A leucine on one of the target's helices sits at the centre of this site, with charged residues close by on either side. The target is a DUF4398 domain-containing protein from Fibrobacteraceae, and the binder is a nanobody (VHH).

Target sequence: MKAKFLICGLFVMLAAGCAGNKEMLTTSINEAEGMHRAAQAEGIQSAATVQGEKDLASAKQLSEEGKDNEALDAAEHSRLLYRLAFAEKDAKDAALADSTASKELQGDQESQKLYQTILDNETQDKEAAQ

Starting nanobody: QVQLVETGGGLVQPGGSLRLSCTASGFDVNDVQMHWVRQAPGKGLEWLSSIRRYTDSASYADSVKGRFTISRDNAKNTLYLQMNSLQPDDTAVYFCARLGPSDGSPPPLYWGQGTQVTVSS

The predicted pose of the binder on its target:
Amino acid sequence: MKAKFLICGLFVMLAAGCAGNKEMLTTSINEAEGMHRAAQAEGIQSAATVQGEKDLASAKQLSEEGKDNEALDAAEHSRLLYRLAFAEKDAKDAALADSTASKELQGDQESQKLYQTILDNETQDKEAAQ
Amino acid sequence: QVQLVETGGGLVQPGGSLRLSCTASGFDVNDVQMHWVRQAPGKGLEWLSSIRRYTDSASYADSVKGRFTISRDNAKNTLYLQMNSLQPDDTAVYFCARLGPSDGSPPPLYWGQGTQVTVSS
């Protein structure tokens, strides 16, 4: 019969399954809350953070209702949306830094062209005086 | 080394269908929640669909619900996105994604280079 599974399942499932699911859910909600606070601190607001906030609220409500699998899904979705928002912010910051560096390089190149023009004109003046 | 490779993009007429594939290496697609995300020209990243670990339970954004279907083939370690009734607004680069390591190690997300889908007459 399934006495091994009933005893192992009851003891192991009660000790590992219930505790594991609740620990995963608590950890996931706490991580989503941390990402919410980080987004607020960084001033990151987007369609993704708006939906991430809704999913976090849903995860908390579903957890209170004992719907742990659905709550975990909502919490993981919230974390994904915040990760997408941070990725978008990082990409925009990197693009701005590249544009700034390009403008500085162009200015340096224009200065060198001006200096070379001055040298060329001075050399021409010397040759003509001879 | 976790890698995700998206394939199956292309040019399709409005109302057409396309199936995207995401081949994974370094992990089993059955062991984590997997996602599809897209980025349309000049727009941000948009979540489309997720599939729960160990089951075929899936969720969808309202913009694609009823038209797109996420699935996976564990034997091929591959995630799919079946896209039907495609519209010009579905034009985007499509990525599959998963969350990074749970212990906080980088990267925060794994995703591939994406595959381009263009819906045009």

All structures and binding outcomes here are computed predictions, not measurements. Numbering runs sequentially along each chain and follows no antibody scheme.

That leucine, target L80, lies against nanobody H35, W47 and L99. On one side of it, framework residues V37, L45 and W111 cover target L84, while P108 and L109 in CDR3 meet target R83. On the other, R52 and R53 in CDR2 form salt bridges with target D73 and E76. Each step is made on the current lead, the best design so far, beginning with this one.

## Step 1: Q33->F

Following Q33->F, this binder is predicted to bind the target far less tightly than the current lead. Q33 in CDR1 only grazes target D73 and E76. Phenylalanine puts a nonpolar ring beside these acids and might disturb their pairing with the CDR2 arginines, but the variant has no reliable pose to confirm this. The change is dropped.

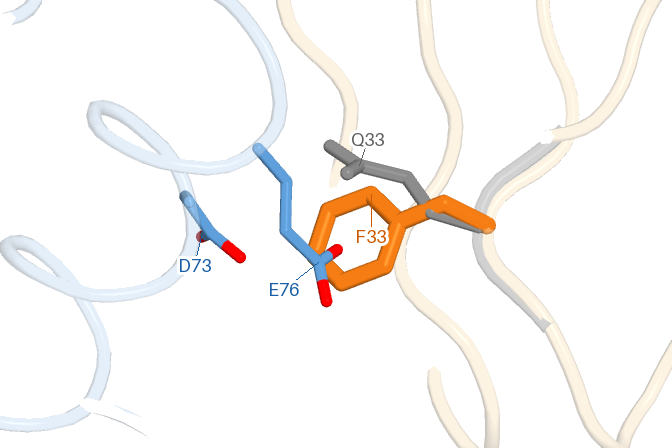
Q33->F laid onto the earlier pose beside target D73 and E76, with the old side chain gray, the new one orange and target residues blue. Throughout, dashed lines are the polar contacts of just the one model drawn; the text counts only contacts that most of the models share.

## Step 2: H35->Y/L109->W

For H35->Y/L109->W, predicted binding deteriorates sharply relative to the current lead. H35 in CDR1 rests on target L80, and L109 in CDR3 on target R83. Both become larger aromatics, and the complex is no longer modelled with confidence. Crowding is plausible, though this step cannot say at which position. Neither change is kept.

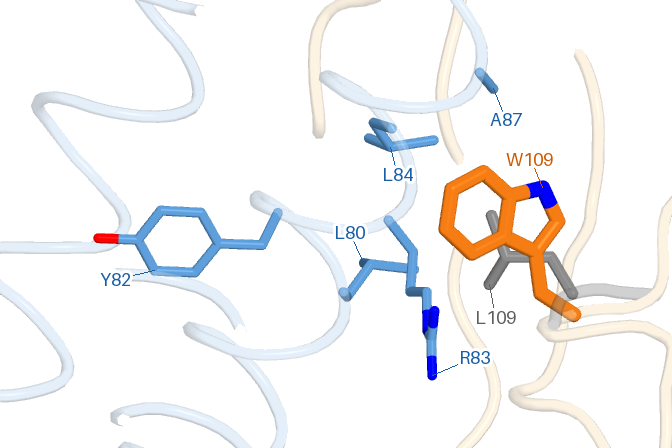
L109->W overlaid on the earlier pose, with target L80, Y82, R83, L84 and A87.

## Step 3: Q33->N

Relative to the current lead, Q33->N is expected to bind far worse. Asparagine keeps the amide but is one methylene shorter, so it may fall short of target D73 and E76. The original contacts are too light to explain so large a loss, and the new ones are uncertain. Q33 stays.

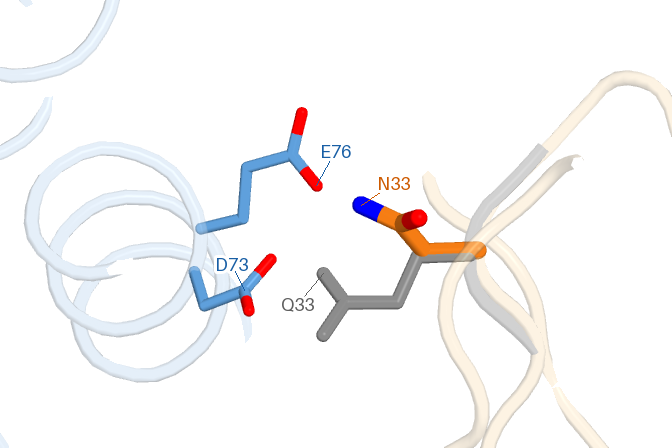
Q33->N placed on the earlier pose, near target D73 and E76.

## Step 4: L109->F

Following L109->F, the nanobody is predicted to hold the target much less tightly. Leucine lies against target R83, whose long aliphatic stem suits a nonpolar neighbour. A flat, rigid ring may fit that space less well than a branched chain, although no dependable pose shows where it goes. The current lead keeps L109.

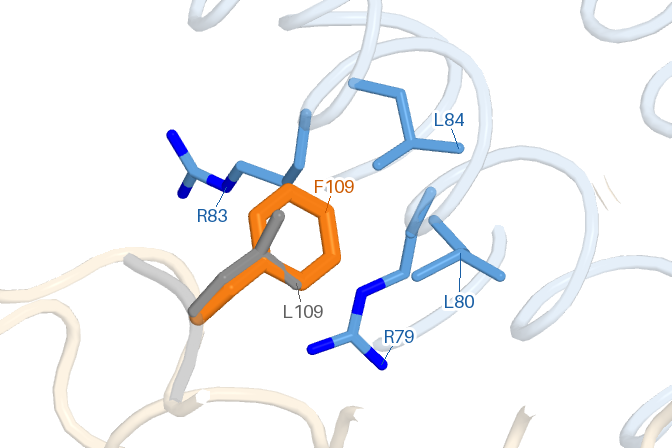
L109->F superimposed on the earlier pose, among target R79, L80, R83 and L84.

## Step 5: P108->R/L109->M

With P108->R/L109->M, computed binding falls far below that of the current lead. Both original CDR3 residues touch target R83, and their replacements cannot be placed reliably. Arginine removes proline's backbone restraint and brings a positive charge near another, while methionine is more flexible than leucine. Either change could be responsible, and both are discarded.

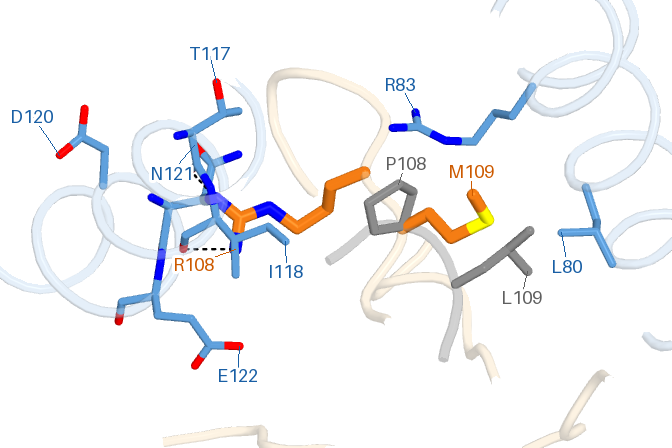
P108->R/L109->M, with target residues including L80, R83, T117, I118 and D120.

## Step 6: H35->L/L109->Q

Relative to the current lead, H35->L/L109->Q is predicted to bind worse. The histidine on target L80 becomes purely nonpolar, and the leucine on target R83 becomes polar. The loss is milder than with two large aromatics at these positions, perhaps because there is less bulk to accommodate, but the binding geometry is uncertain. The pair is set aside.

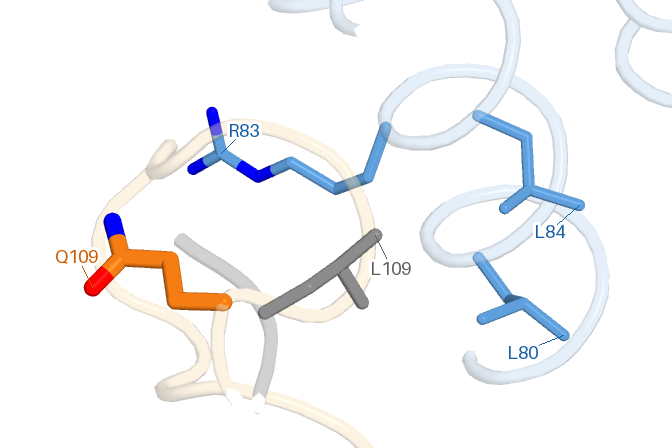
L109->Q laid onto the earlier pose, beside target L80, R83 and L84.

## Step 7: L109->W

Following L109->W alone, the binder is expected to bind far less tightly. Leucine's contact with target R83 gives way to no well-defined arrangement. Tryptophan is therefore enough to cause a loss like that of step 2, though this does not show H35->Y to be harmless. Together with step 4, it suggests that aromatic rings fit poorly here, and L109 remains.

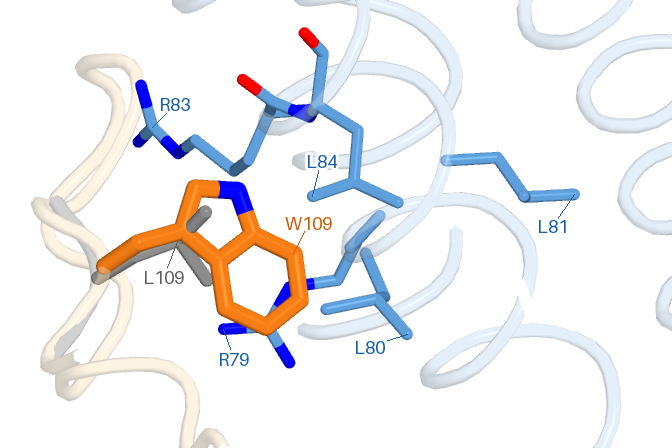
L109->W on the earlier pose, with target R79, L80, L81, R83 and L84.

## Step 8: H35->V/R53->H

For H35->V/R53->H, modelled binding deteriorates relative to the current lead. Valine offers less reach toward target L80 than histidine does. In CDR2, a short and mostly neutral histidine is unlikely to preserve R53's salt bridge with target E76. The pose is unresolved and the two effects cannot be separated, so neither explanation is established. Both changes are dropped.

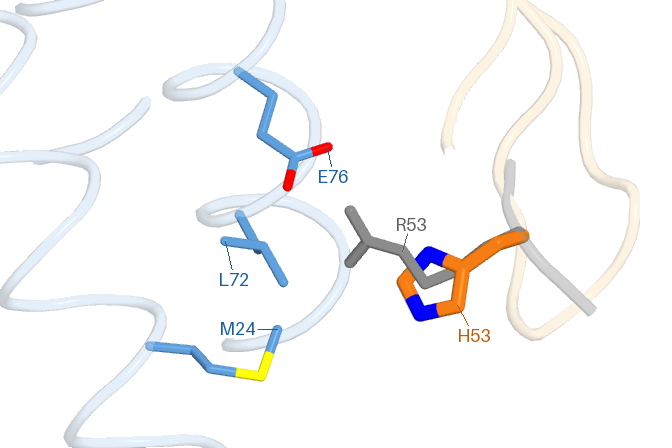
R53->H overlaid on the earlier pose, near target M24, L72 and E76.

## Step 9: S105->G

Relative to the current lead, S105->G is predicted to bind better. Neither serine nor glycine makes a lasting target contact at this CDR3 position, but the pose shifts. Nanobody L99 now reaches target R83, while P107 settles against target M35 and forms a backbone hydrogen bond to R83. In exchange, P108 loses its packing against target R83, and framework W111 comes away from target L84.

The benefit appears to be indirect. Glycine allows backbone angles that are costly for serine, which may let the loop seat its other residues better. This variant becomes the current lead.

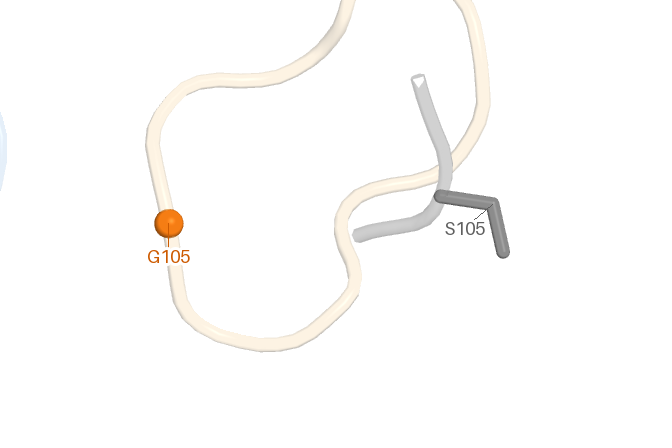
S105->G with the old binder laid onto the new pose, and no target residue near enough to draw.

## Step 10: Q33->F

Following Q33->F, now in the presence of G105, the binder is predicted to bind far less tightly. In the current lead, Q33 rests against target E76, whereas the phenylalanine variant has no trustworthy pose. The result echoes step 1, so the CDR3 change does not by itself make the ring acceptable. The variant is not kept.

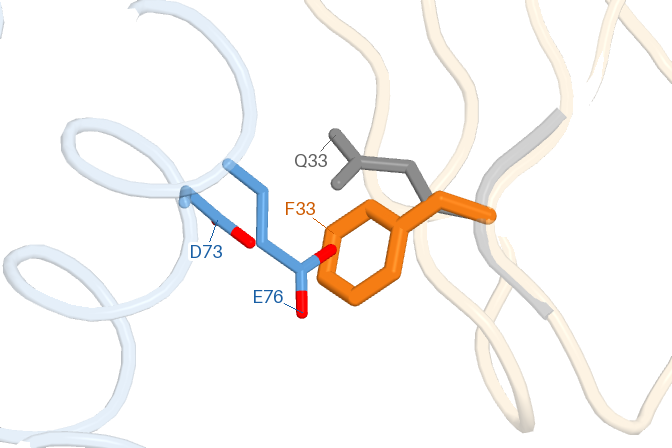
Q33->F superimposed on the earlier pose, next to target D73 and E76.

## Step 11: L99->W

With L99->W, predicted binding deteriorates steeply against the current lead. L99 in CDR3 touches target R79, L80 and R83, covering the central leucine and the arginines beside it. Tryptophan is probably too large for such a close fit, although its contacts cannot be established. L99 is retained.

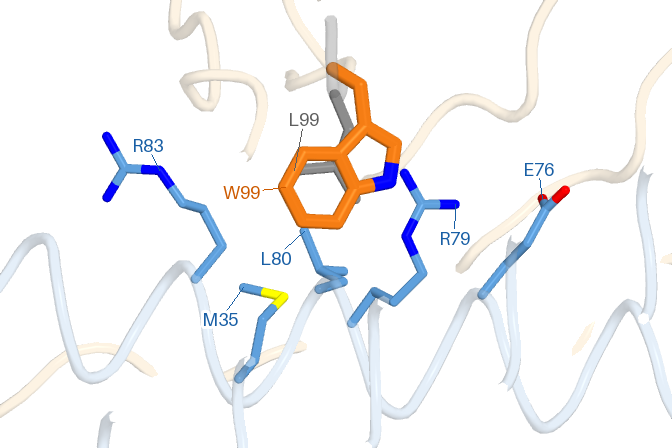
L99->W placed on the earlier pose, among target M35, E76, R79, L80 and R83.

## Step 12: Q33->N/Y54->G

Relative to the current lead, Q33->N/Y54->G is expected to bind far worse. The side chain against target E76 is shortened, and Y54 in CDR2, which has no persistent target contact, loses its side chain entirely. No clear binding mode emerges. Asparagine was damaging alone in step 3 and could account for the loss, though glycine may also loosen CDR2. Neither is carried forward.

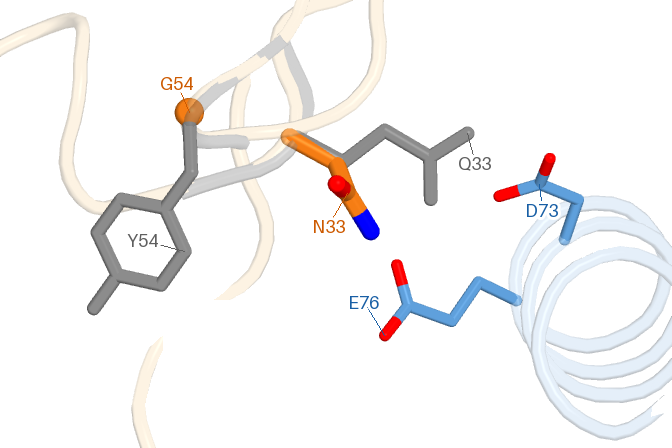
Q33->N/Y54->G laid onto the earlier pose, with target D73 and E76.

## Step 13: Q33->N/P108->Q

Following Q33->N/P108->Q, the nanobody is predicted to bind much less tightly. Q33 lies on target E76 in the current lead, while P108 only brushes target R83, though it may still shape CDR3. The variant's placement is uncertain. Every design with N33 has fared badly, which casts suspicion on that change and leaves the effect of Q108 unknown. The current lead stands.

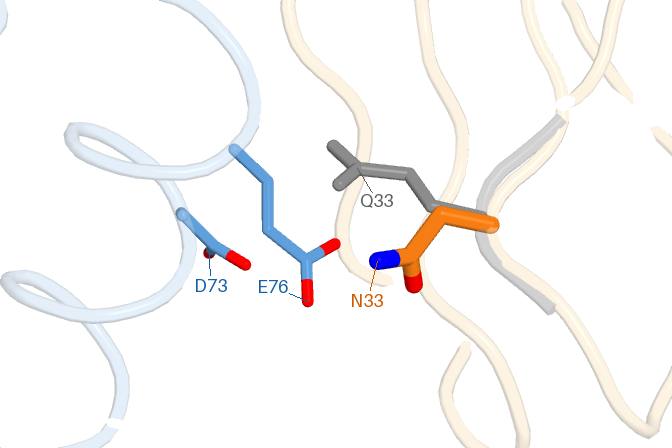
Q33->N overlaid on the earlier pose, beside target D73 and E76.

## Step 14: Q33->R

For Q33->R, computed binding deteriorates greatly relative to the current lead. A positive charge might seem well matched to target D73 and E76, yet no convincing interface replaces glutamine's contact with E76. Nanobody R52 and R53 already pair with those acids, so a third arginine may mostly add crowding and repulsion. The change is dropped.

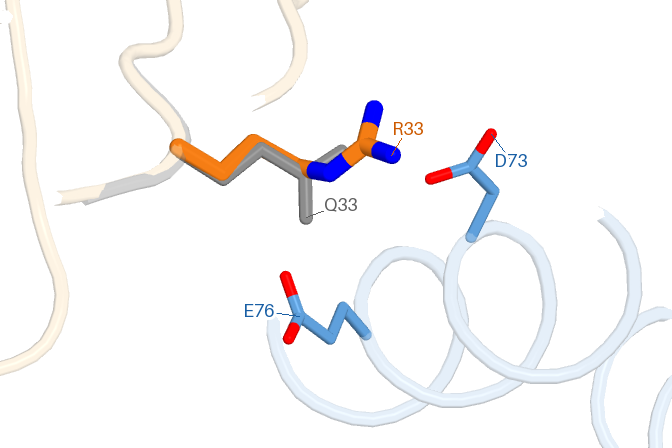
Q33->R on the earlier pose, near target D73 and E76.

## Step 15: Q33->Y/R52->Q

Relative to the current lead, Q33->Y/R52->Q is predicted to bind far worse. Tyrosine replaces the glutamine on target E76, and position 52 loses the charge behind its salt bridge with target D73. Without a reliable pose, the loss could reflect the missing bridge, the added ring or both. Neither change is kept.

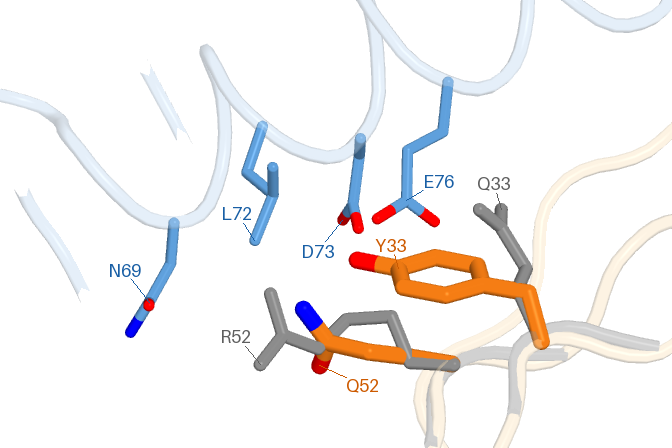
Q33->Y/R52->Q superimposed on the earlier pose, with target N69, L72, D73 and E76.

## Step 16: Q33->F/R53->Y

Following Q33->F/R53->Y, this binder is predicted to bind the target far more tightly. Where Q33 rested only on target E76, F33 spreads across L72, D73 and E76. Position 53 gives up its salt bridge with E76, and the new tyrosine lies against target M24. The pose shifts, and nanobody H35 now both touches E76 and hydrogen-bonds to it.

Phenylalanine alone was strongly unfavourable in steps 1 and 10, so its value depends on position 53. One reading is that removing the arginine frees the surface around target E76 for the ring, while H35 supplies the acid with a new polar partner. R53->Y is never tested alone, so the gain belongs to the pair. Both changes enter the current lead.

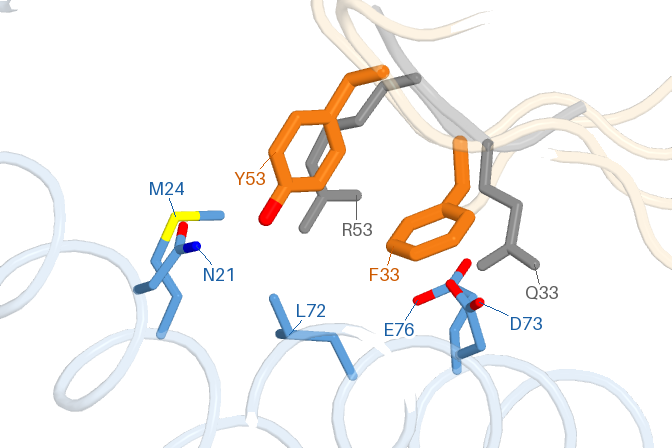
Q33->F/R53->Y, with target N21, M24, L72, D73 and E76.

## The resulting design

The best design overall carries Q33->F/R53->Y/S105->G. Its interface is modelled with confidence, and it is predicted to bind far better than the starting nanobody.

Final sequence: QVQLVETGGGLVQPGGSLRLSCTASGFDVNDVFMHWVRQAPGKGLEWLSSIRYYTDSASYADSVKGRFTISRDNAKNTLYLQMNSLQPDDTAVYFCARLGPSDGGPPPLYWGQGTQVTVSS

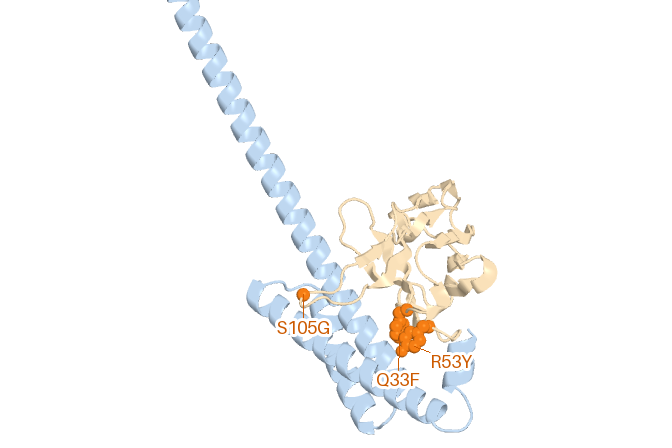
The whole final complex, with the target pale blue, the binder pale orange and the side chains that differ from the start as orange spheres.

## What this target wants

The predictions favor a binder that covers the target's helical leucines closely. Nanobody H35, W47 and L99 surround target L80, while V37 and L45 cover target L84, with the L45 backbone hydrogen-bonding to target E88. These framework contacts are never varied. In CDR3, leucine is preferred at 99 and 109 over the replacements tried. Glycine is favored at 105, in a loop that ends up placing P106 on target F86 and P107 on target M35, with a backbone hydrogen bond to target R83.

At the acidic end, the predictions favor aromatic F33 and Y53 together, reaching target L72 and M24. Each acid keeps a polar partner: nanobody R52 for D73, and H35 for E76. Every variant replacing H35 or R52 fares worse, though always alongside another change.

The changes to avoid, on these predictions, are tryptophan at 99, aromatic rings at 109, asparagine or arginine at 33, and an aromatic at 33 while position 53 is still arginine.